User: Which surface of the target, an excisionase family DNA binding protein from Micromonosporaceae, does this antibody Fv cover?

Target: METQSQDFVYTVAEAARQLKIGRTAMYELVMSGQVRSVTIGRSRRVPAKCIAEYLTQLLEQPADVPAAA

Starting Fv: VH: QVQLVQSGAEVKKPGASVKVSCKASGYTINPGLTHWVRQAPGQGLEWMGTIAESNGGPNYAQKFQGRVSMTRDTSTSTVYMELSSLRYEDTAVYYCARFNYEFSLYKNGIITYLKVYWGQGTLVTVSS VL: QSVLTQPASVSGSPGQSITISCTGTSSDADDDDFASWYQQHPGKAPKLMIYEVSKRPSGVSSRFSGSKSGNTASLTISGLQAEDEADYYCFSHDEDDLFVFGGGTKLTVL

Backbone model:
């Protein structure tokens, strides 16, 4: 499937903006595998589909999780 | 409460290698990332690299590419940093720092909370 | 690799406010998570004071606040106390999965 000239594949920073979170937080989601990503050469990219998958997973989880003290 | 306990101080000769361990105890619900940070005597903090607890290869500062290796053992909740070809300027306190983000939905947005846990530091002295 | 520039030292009297700056180079990517701030007392591990520009972790006094304008992040400490005397570092996620600390600022409380 060909994407439009508008990029449906994001950088980590762009993906963070889609979720309205910080780039370091998105980096943790990506590196932990909670948001799937691909590497093209040395560039990490986050497909828009993978962001949607994460949001679906988040909606299915319990609302609160105790933080470590 | 999460605690990070690092291995003890080491004295090494130039050209040797050192491997510092960082063991987590306690419970965190989300996977986290461990950063390795060093501090030479009287100097500032220097980021060395990051390793994820789950899927995710390590990422190293360019300065350390080729000399640093970060690995993990999930069965013991331990991460390791190995620095090879040691030089006198590698004398420093080496810290592990675990970043744990929590995420929750609020009004069509995601709210993030960060907790950072630090190990006690490991002094590595490189001397002849 | 990016460079984060901080003043080497700042000072203030008890009760005053001070601000520590952290300026990235023009090669830094513009983003909403430009800087976090760490406090370090002698002989101790650093402590997170501010993340994502202006958020405080639980347990950090509201005397600490953060802000950003362009490529410069600022840490402001109001109502200075003797215990605030420490080294302060900014820390940022760089491009290409890399991170960097600023050079550090020694805060002296007179």
């Amino acid at each position: 499937m060909e994407t439009q000239s508008q990029d449906f594949v994001y950088t980590v920073a762009e993906a963070a903006r889609q979720l309205k979170i910080g780039r370091t937080a998105m980096y943790e989601l990506v590196m932990s595998g909670q948001v799937r990503s691909v590497t093209i050469g040395r560039s990490r990219r986050v497909p828009a589909k993978c962001i949607a998958e994460y949001l679906t997973q988040l909606l299915e989880q319990p609302a609160d999780v105790p933080a470590a003290a | 409460q999460v605690q990070l306990v690092q291995s003890g101080a080491e004295v090494k000769k130039p050209g040797a290698s050192v491997k510092v361990s960082c063991k987590a105890s306690g419970y965190t619900i989300n996977p986290g990332l461990t950063h390795w940070v060093r501090q030479a005597p009287g100097q500032g903090l220097e980021w060395m690299g990051t390793i994820a607890e789950s899927n995710g290869g390590p990422n190293y500062a360019q300065k350390f590419q080729g000399r640093v290796s970060m690995t993990r053992d999930t069965s013991t909740s331990t991460v390791y940093m190995e620095l090879s070809s040691l030089r006198y300027e590698d004398t420093a306190v080496y810290y592990c720092a675990r970043f744990n983000y929590e995420f929750s939905l609020y009004k069509n947005g995601i709210i993030t909370y960060l907790k950072v846990y630090w190990g006690q530091g490991t002094l590595v002295t490189v001397s002849s | 690799q990016s460079v984060l520039t901080q003043p080497a030292s700042v000072s203030g009297s008890p009760g005053q406010s001070i601000t520590i700056s952290c300026t990235g180079t023009s090669s830094d990517a513009d983003d909403d998570d430009f800087a976090s701030w760490y406090q370090q007392h002698p002989g101790k591990a650093p402590k997170l004071m501010i993340y994502e520009v202006s958020k405080r972790p639980s347990g950090v006094s509201s005397r600490f606040s953060g802000s950003k304008s362009g490529n410069t992040a600022s840490l402001t400490i109001s109502g200075l106390q003797a215990e605030d005397e420490a080294d302060y570092y900014c820390f940022s996620h760089d491009e290409d999965d890399l991170f960097v600390f600023g050079g550090g600022t020694k805060l002296t409380v007179l």

Reply: It covers a mostly helical patch from Leu19 to Ser32 and reaches Arg44, Leu58 and Leu59. Binder residues carry VH or VL, numbered sequentially along each chain; unlabelled residues are the target's. Every structure and every effect on binding here is a computed prediction, not a measurement.

User: Does VL p.Phe34Asp outperform the starting design?

Reply: Yes, it is predicted to bind better. The phenylalanine has no stable contact, whereas aspartate hydrogen-bonds to Thr24 and to the backbone of Arg23 and Thr24. These residues begin a helix, where exposed amides probably welcome a carboxylate. This variant becomes the template, the best design so far, on which each step builds until another beats it.

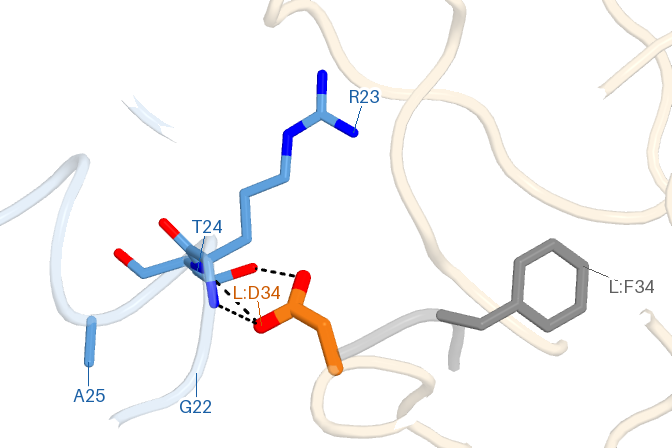
VL p.Phe34Asp beside Gly22 to Ala25, with the old side chain gray, the new one orange and target residues blue. Here and below, any dashes link polar atoms that lie close in one sampled model; a bond that most other predictions lack is treated as absent in the text.

User: What happens to binding with VH p.Ser54Ala?

Reply: It likely stays put. Serine's hydrogen bond to the Gly33 backbone goes, and alanine only grazes Ser32, suggesting that the bond is worth little. The template keeps serine.

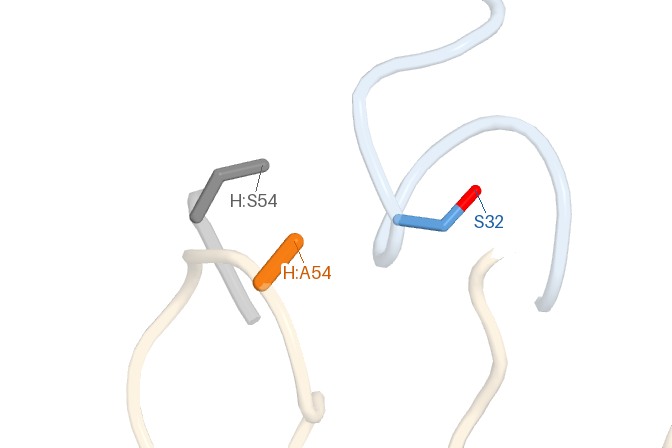
VH p.Ser54Ala near Ser32, with the old binder laid onto the new pose.

User: Does VL p.His93Leu weaken binding?

Reply: No, it strengthens predicted binding and joins the template. Histidine lies against Arg23 and hydrogen-bonds to Thr24; leucine gives up that bonding and rests against Arg23 and Tyr27. A nonpolar side chain seems to suit the arginine's stalk and the tyrosine's ring.

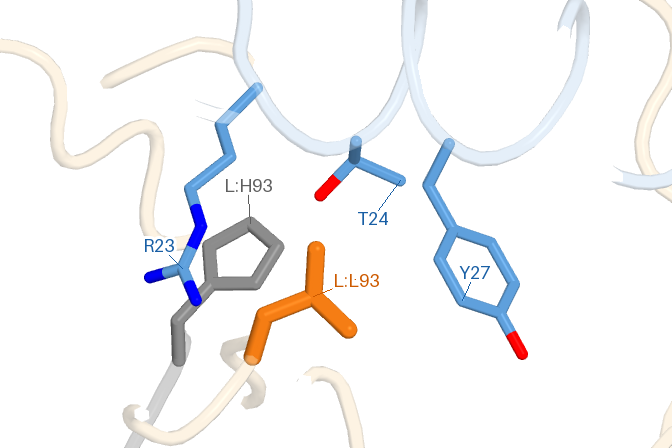
VL p.His93Leu with Arg23, Thr24 and Tyr27.

User: Is it correct that VH p.Tyr101Glu/VL p.Asp30Leu beats the template?

Reply: No, it is predicted to underperform by a wide margin. The tyrosine spans Thr24, Ala25 and Glu28, while glutamate packs only against Ala25 and brings its negative charge near Glu28. The VL substitution removes a faint contact with Arg17. Repulsion is a plausible cause, though this step cannot separate the two changes.

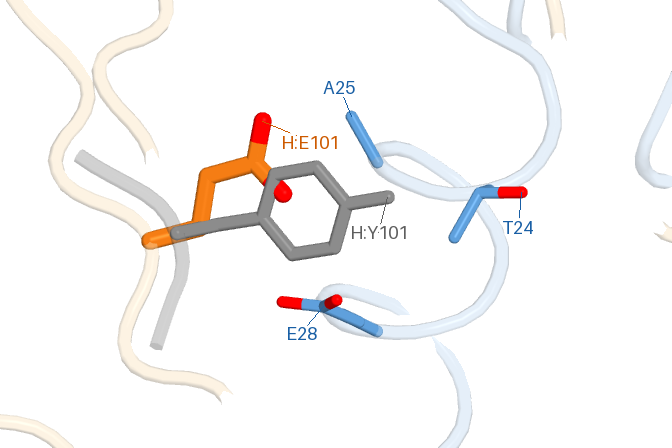
VH p.Tyr101Glu with Thr24, Ala25 and Glu28.

User: What does VH p.Tyr101Ala do to binding?

Reply: Predicted binding drops sharply. Alanine scarcely reaches Glu28 and leaves Thr24 and Ala25 altogether, and the backbone hydrogen bond from VH Leu33 to Glu28 disappears. Losing the ring appears costly even without an added charge.

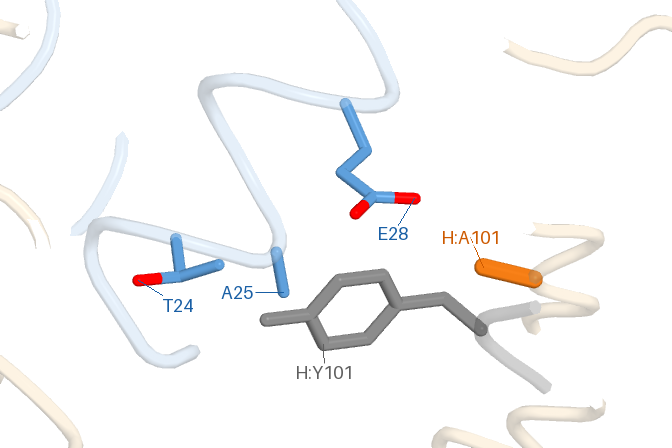
VH p.Tyr101Ala with Thr24, Ala25 and Glu28.

User: Does VH p.Ser54His/VH p.Tyr101His weaken binding?

Reply: No, modelled binding looks unaffected, and the template stands. VH His54 loses serine's marginal contact with Ser32. VH His101 covers the same three residues as tyrosine and hydrogen-bonds to Glu28, so another flat ring may serve there, although it is only tried in this pair.

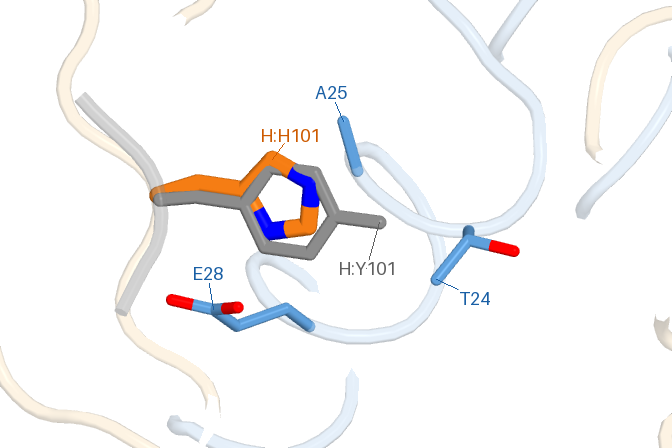
VH p.Tyr101His with Thr24, Ala25 and Glu28.

User: Does VH p.Ile110Tyr outperform the template?

Reply: No, it is expected to bind less well. Isoleucine fits against the hydrophobic trio Leu19, Ile21 and Leu58. Tyrosine keeps Leu58 but trades the other two for Leu55, and VH Tyr101 loses Thr24. The larger ring probably fits this spot poorly.

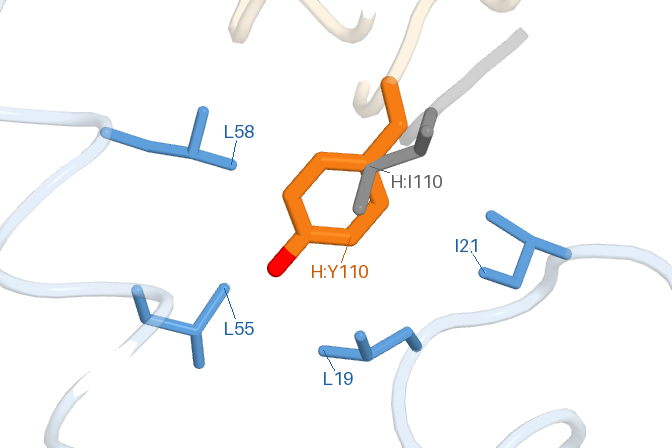
VH p.Ile110Tyr among Leu19, Ile21, Leu55 and Leu58.

User: What happens with VL p.Asp32Ser?

Reply: Predicted binding holds steady. Aspartate forms a salt bridge with Arg17 and serine makes no lasting contact, so that bridge looks dispensable. The substitution is not carried forward.

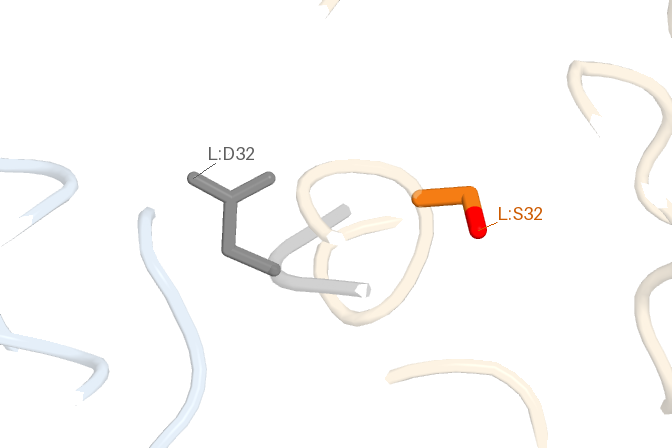
VL p.Asp32Ser, with the old binder laid onto the new pose and no target residue close enough to draw.

User: Is binding weaker with VH p.Ser54Asn?

Reply: No, the prediction is about the same. Serine skims Ser32, and asparagine skims Met31, Ser32 and Gly33 without settling against any. The template is unchanged.

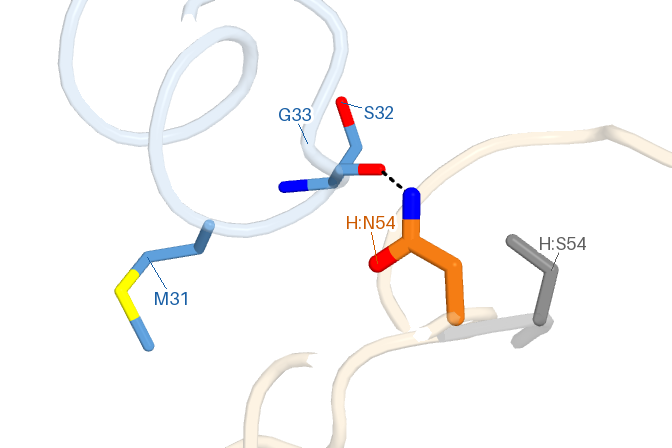
VH p.Ser54Asn near Met31, Ser32 and Gly33, with the old binder laid onto the new pose.

User: Is it correct that VH p.Gly57Leu/VL p.Asp33Ser beats the template?

Reply: Yes, it is predicted to bind better, and both substitutions are kept. Their own contacts hardly explain why: VH Leu57 loses glycine's slight touch on Met31, and VL Ser33 just brushes Arg23 where aspartate has no steady partner. Elsewhere, VH Asn55 gains a hydrogen bond to the Met31 backbone and VH Tyr113 meets Ala68. The benefit may be indirect, and neither substitution can be credited alone.

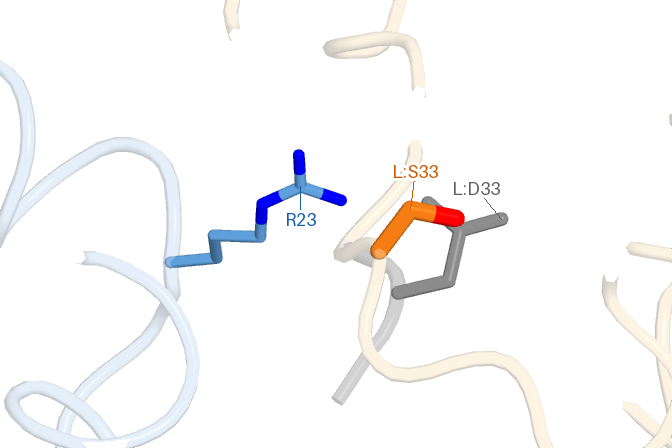
VL p.Asp33Ser beside Arg23.

User: How does binding respond to VH p.Leu33Thr?

Reply: It likely goes down. Leucine lies across Tyr27, Glu28, Met31 and Ser32. Threonine keeps the last three and hydrogen-bonds to Glu28, but misses Tyr27, while VH Asn55 loses its bond to Met31. Leucine's longer nonpolar reach seems to matter.

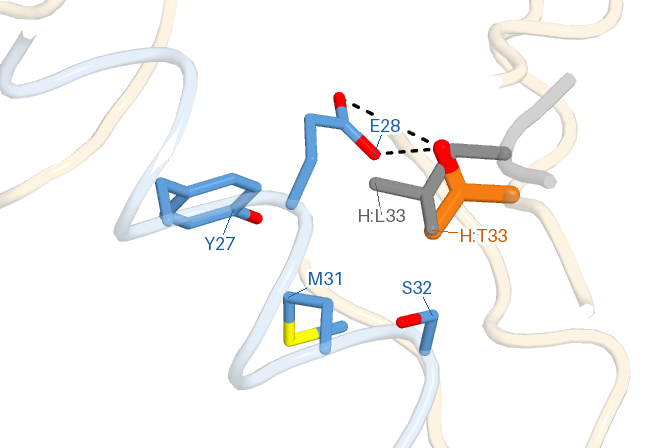
VH p.Leu33Thr with Tyr27, Glu28, Met31 and Ser32.

User: Does VH p.Pro31Asp/VH p.Tyr101Leu weaken binding?

Reply: Yes, in the prediction it does. VH Asp31 rests against Gln34, which proline only grazes. VH Leu101 keeps Ala25 and Glu28 but lets go of Thr24, and VH Leu33 loses its hydrogen bond to Glu28. Either substitution could contribute.

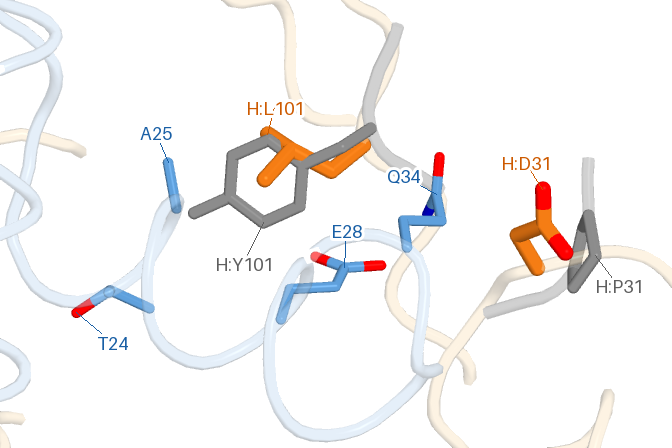
VH p.Pro31Asp/VH p.Tyr101Leu with Thr24, Ala25, Glu28 and Gln34.

User: Does VH p.Tyr101Leu alone outperform the template?

Reply: No, its computed binding is also weaker, so leucine is enough to cause a decline. It again misses Thr24, and VH Phe103 comes off Ala25. Bulk appears to replace only part of what a ring provides, which would fit the larger loss with alanine.

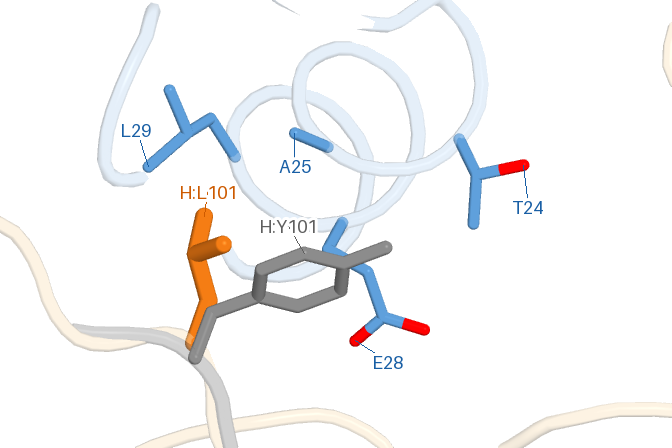
VH p.Tyr101Leu with Thr24, Ala25, Glu28 and Leu29.

User: What happens to binding with VL p.Phe99Val?

Reply: It is expected to fall. Phenylalanine presses against Thr24 and Tyr27, while valine holds neither, and VH Tyr101 loses Thr24 too. Valine is probably too short to reach this face of the helix.

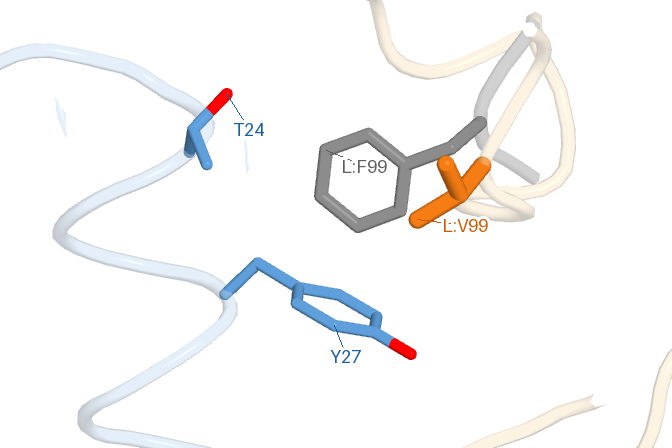
VL p.Phe99Val with Thr24 and Tyr27.

User: Does VH p.Leu105Ile/VL p.Asp97Leu weaken binding?

Reply: No, predicted binding looks unaffected, and neither is adopted. VH Ile105 meets Leu58 and Leu59 just as leucine does. VL Leu97 retains Val12 and Tyr27 but gives up aspartate's salt bridge with Arg23. Preserved packing may be what makes this pair tolerable.

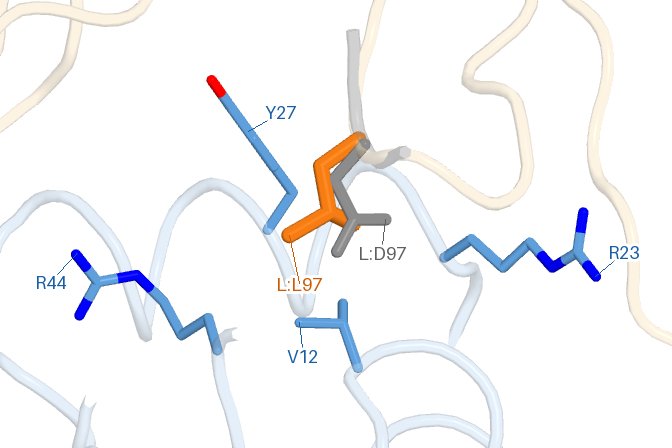
VL p.Asp97Leu with Val12, Arg23, Tyr27 and Arg44.

User: Is it correct that VH p.Ser104Asp/VL p.Leu93Asp beats the template?

Reply: No, it is predicted to underperform. VH Asp104 loses serine's faint contact with Pro66. VL Asp93 still touches Arg23 and Tyr27, adding a salt bridge to Arg23 and a hydrogen bond to Thr24. Yet the pose shifts, and Tyr27 loses its packing with VH Leu33 and its hydrogen bond with VH Asn59. Burying a charge may cost more than the new bonds repay, though neither substitution is isolated.

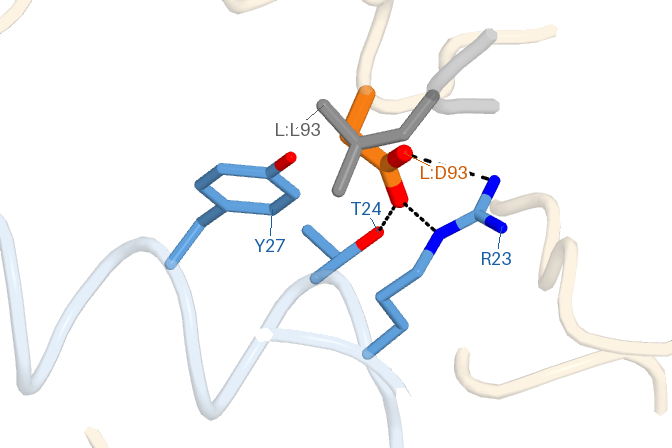
VL p.Leu93Asp with Arg23, Thr24 and Tyr27.

User: What does VL p.Asp34Gln do to binding?

Reply: It likely lowers it. Glutamine keeps only the contact with Gly22, losing aspartate's hydrogen bonds to Arg23 and Thr24. Like the original phenylalanine, it seems unable to cap the helix as a short, negative side chain can.

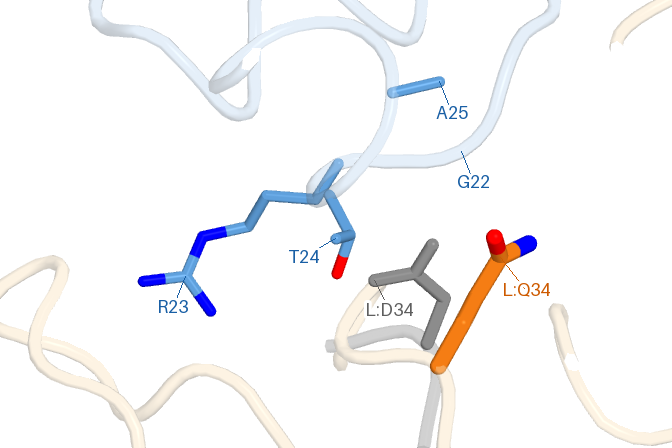
VL p.Asp34Gln beside Gly22 to Ala25.

User: Does VH p.Leu33Thr/VH p.Ser54Arg weaken binding?

Reply: Yes, modelled binding is weaker. VH Thr33 again misses Tyr27, while VH Arg54 hydrogen-bonds to the backbone of Gly33 in place of Ser32. Since threonine alone also falls behind, arginine apparently fails to make up for it.

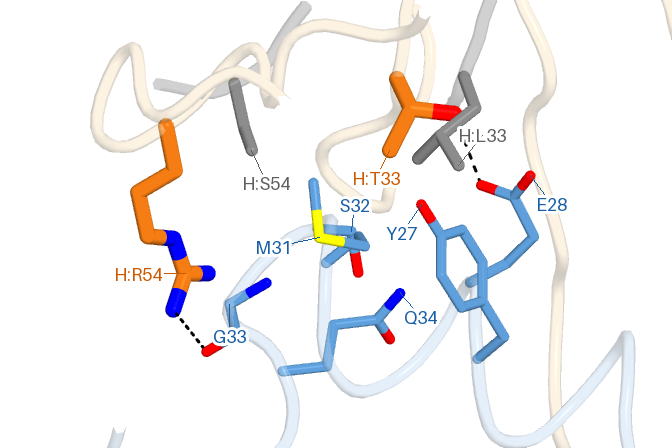
VH p.Leu33Thr/VH p.Ser54Arg with Tyr27, Glu28 and Met31 to Gln34.

User: Which design is best overall?

Reply: The one carrying VH p.Gly57Leu/VL p.Asp33Ser/VL p.Phe34Asp/VL p.His93Leu. It is predicted to bind far better than the start, with moderate confidence in the modelled interface.

Final Fv: VH: QVQLVQSGAEVKKPGASVKVSCKASGYTINPGLTHWVRQAPGQGLEWMGTIAESNGLPNYAQKFQGRVSMTRDTSTSTVYMELSSLRYEDTAVYYCARFNYEFSLYKNGIITYLKVYWGQGTLVTVSS VL: QSVLTQPASVSGSPGQSITISCTGTSSDADDDSDASWYQQHPGKAPKLMIYEVSKRPSGVSSRFSGSKSGNTASLTISGLQAEDEADYYCFSLDEDDLFVFGGGTKLTVL

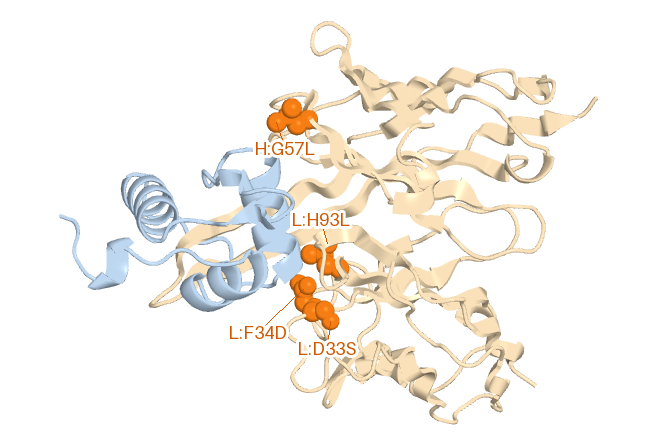
The final complex, with the target pale blue, the binder pale orange and side chains that differ from the start as orange spheres.

User: What does this target want from a binder?

Reply: The predictions favor an aspartate at VL 34, capping the helix at Arg23 and Thr24, and close packing along that helix. That means leucines at VL 93 and VH 33 and phenylalanine at VL 99 around Tyr27, with tyrosine, or perhaps histidine, at VH 101 across Thr24, Ala25 and Glu28. They also favor isoleucine at VH 110 against Leu19, Ile21 and Leu58, and VH Leu57 together with VL Ser33, for unclear reasons.

VH 54 tolerates several side chains, and the salt bridges from VL 32 and VL 97 look optional. The predictions argue against shrinking the residues that cover Thr24 and Tyr27, putting a bulky ring at VH 110 and, less certainly, placing negative charge at VH 101 or VL 93.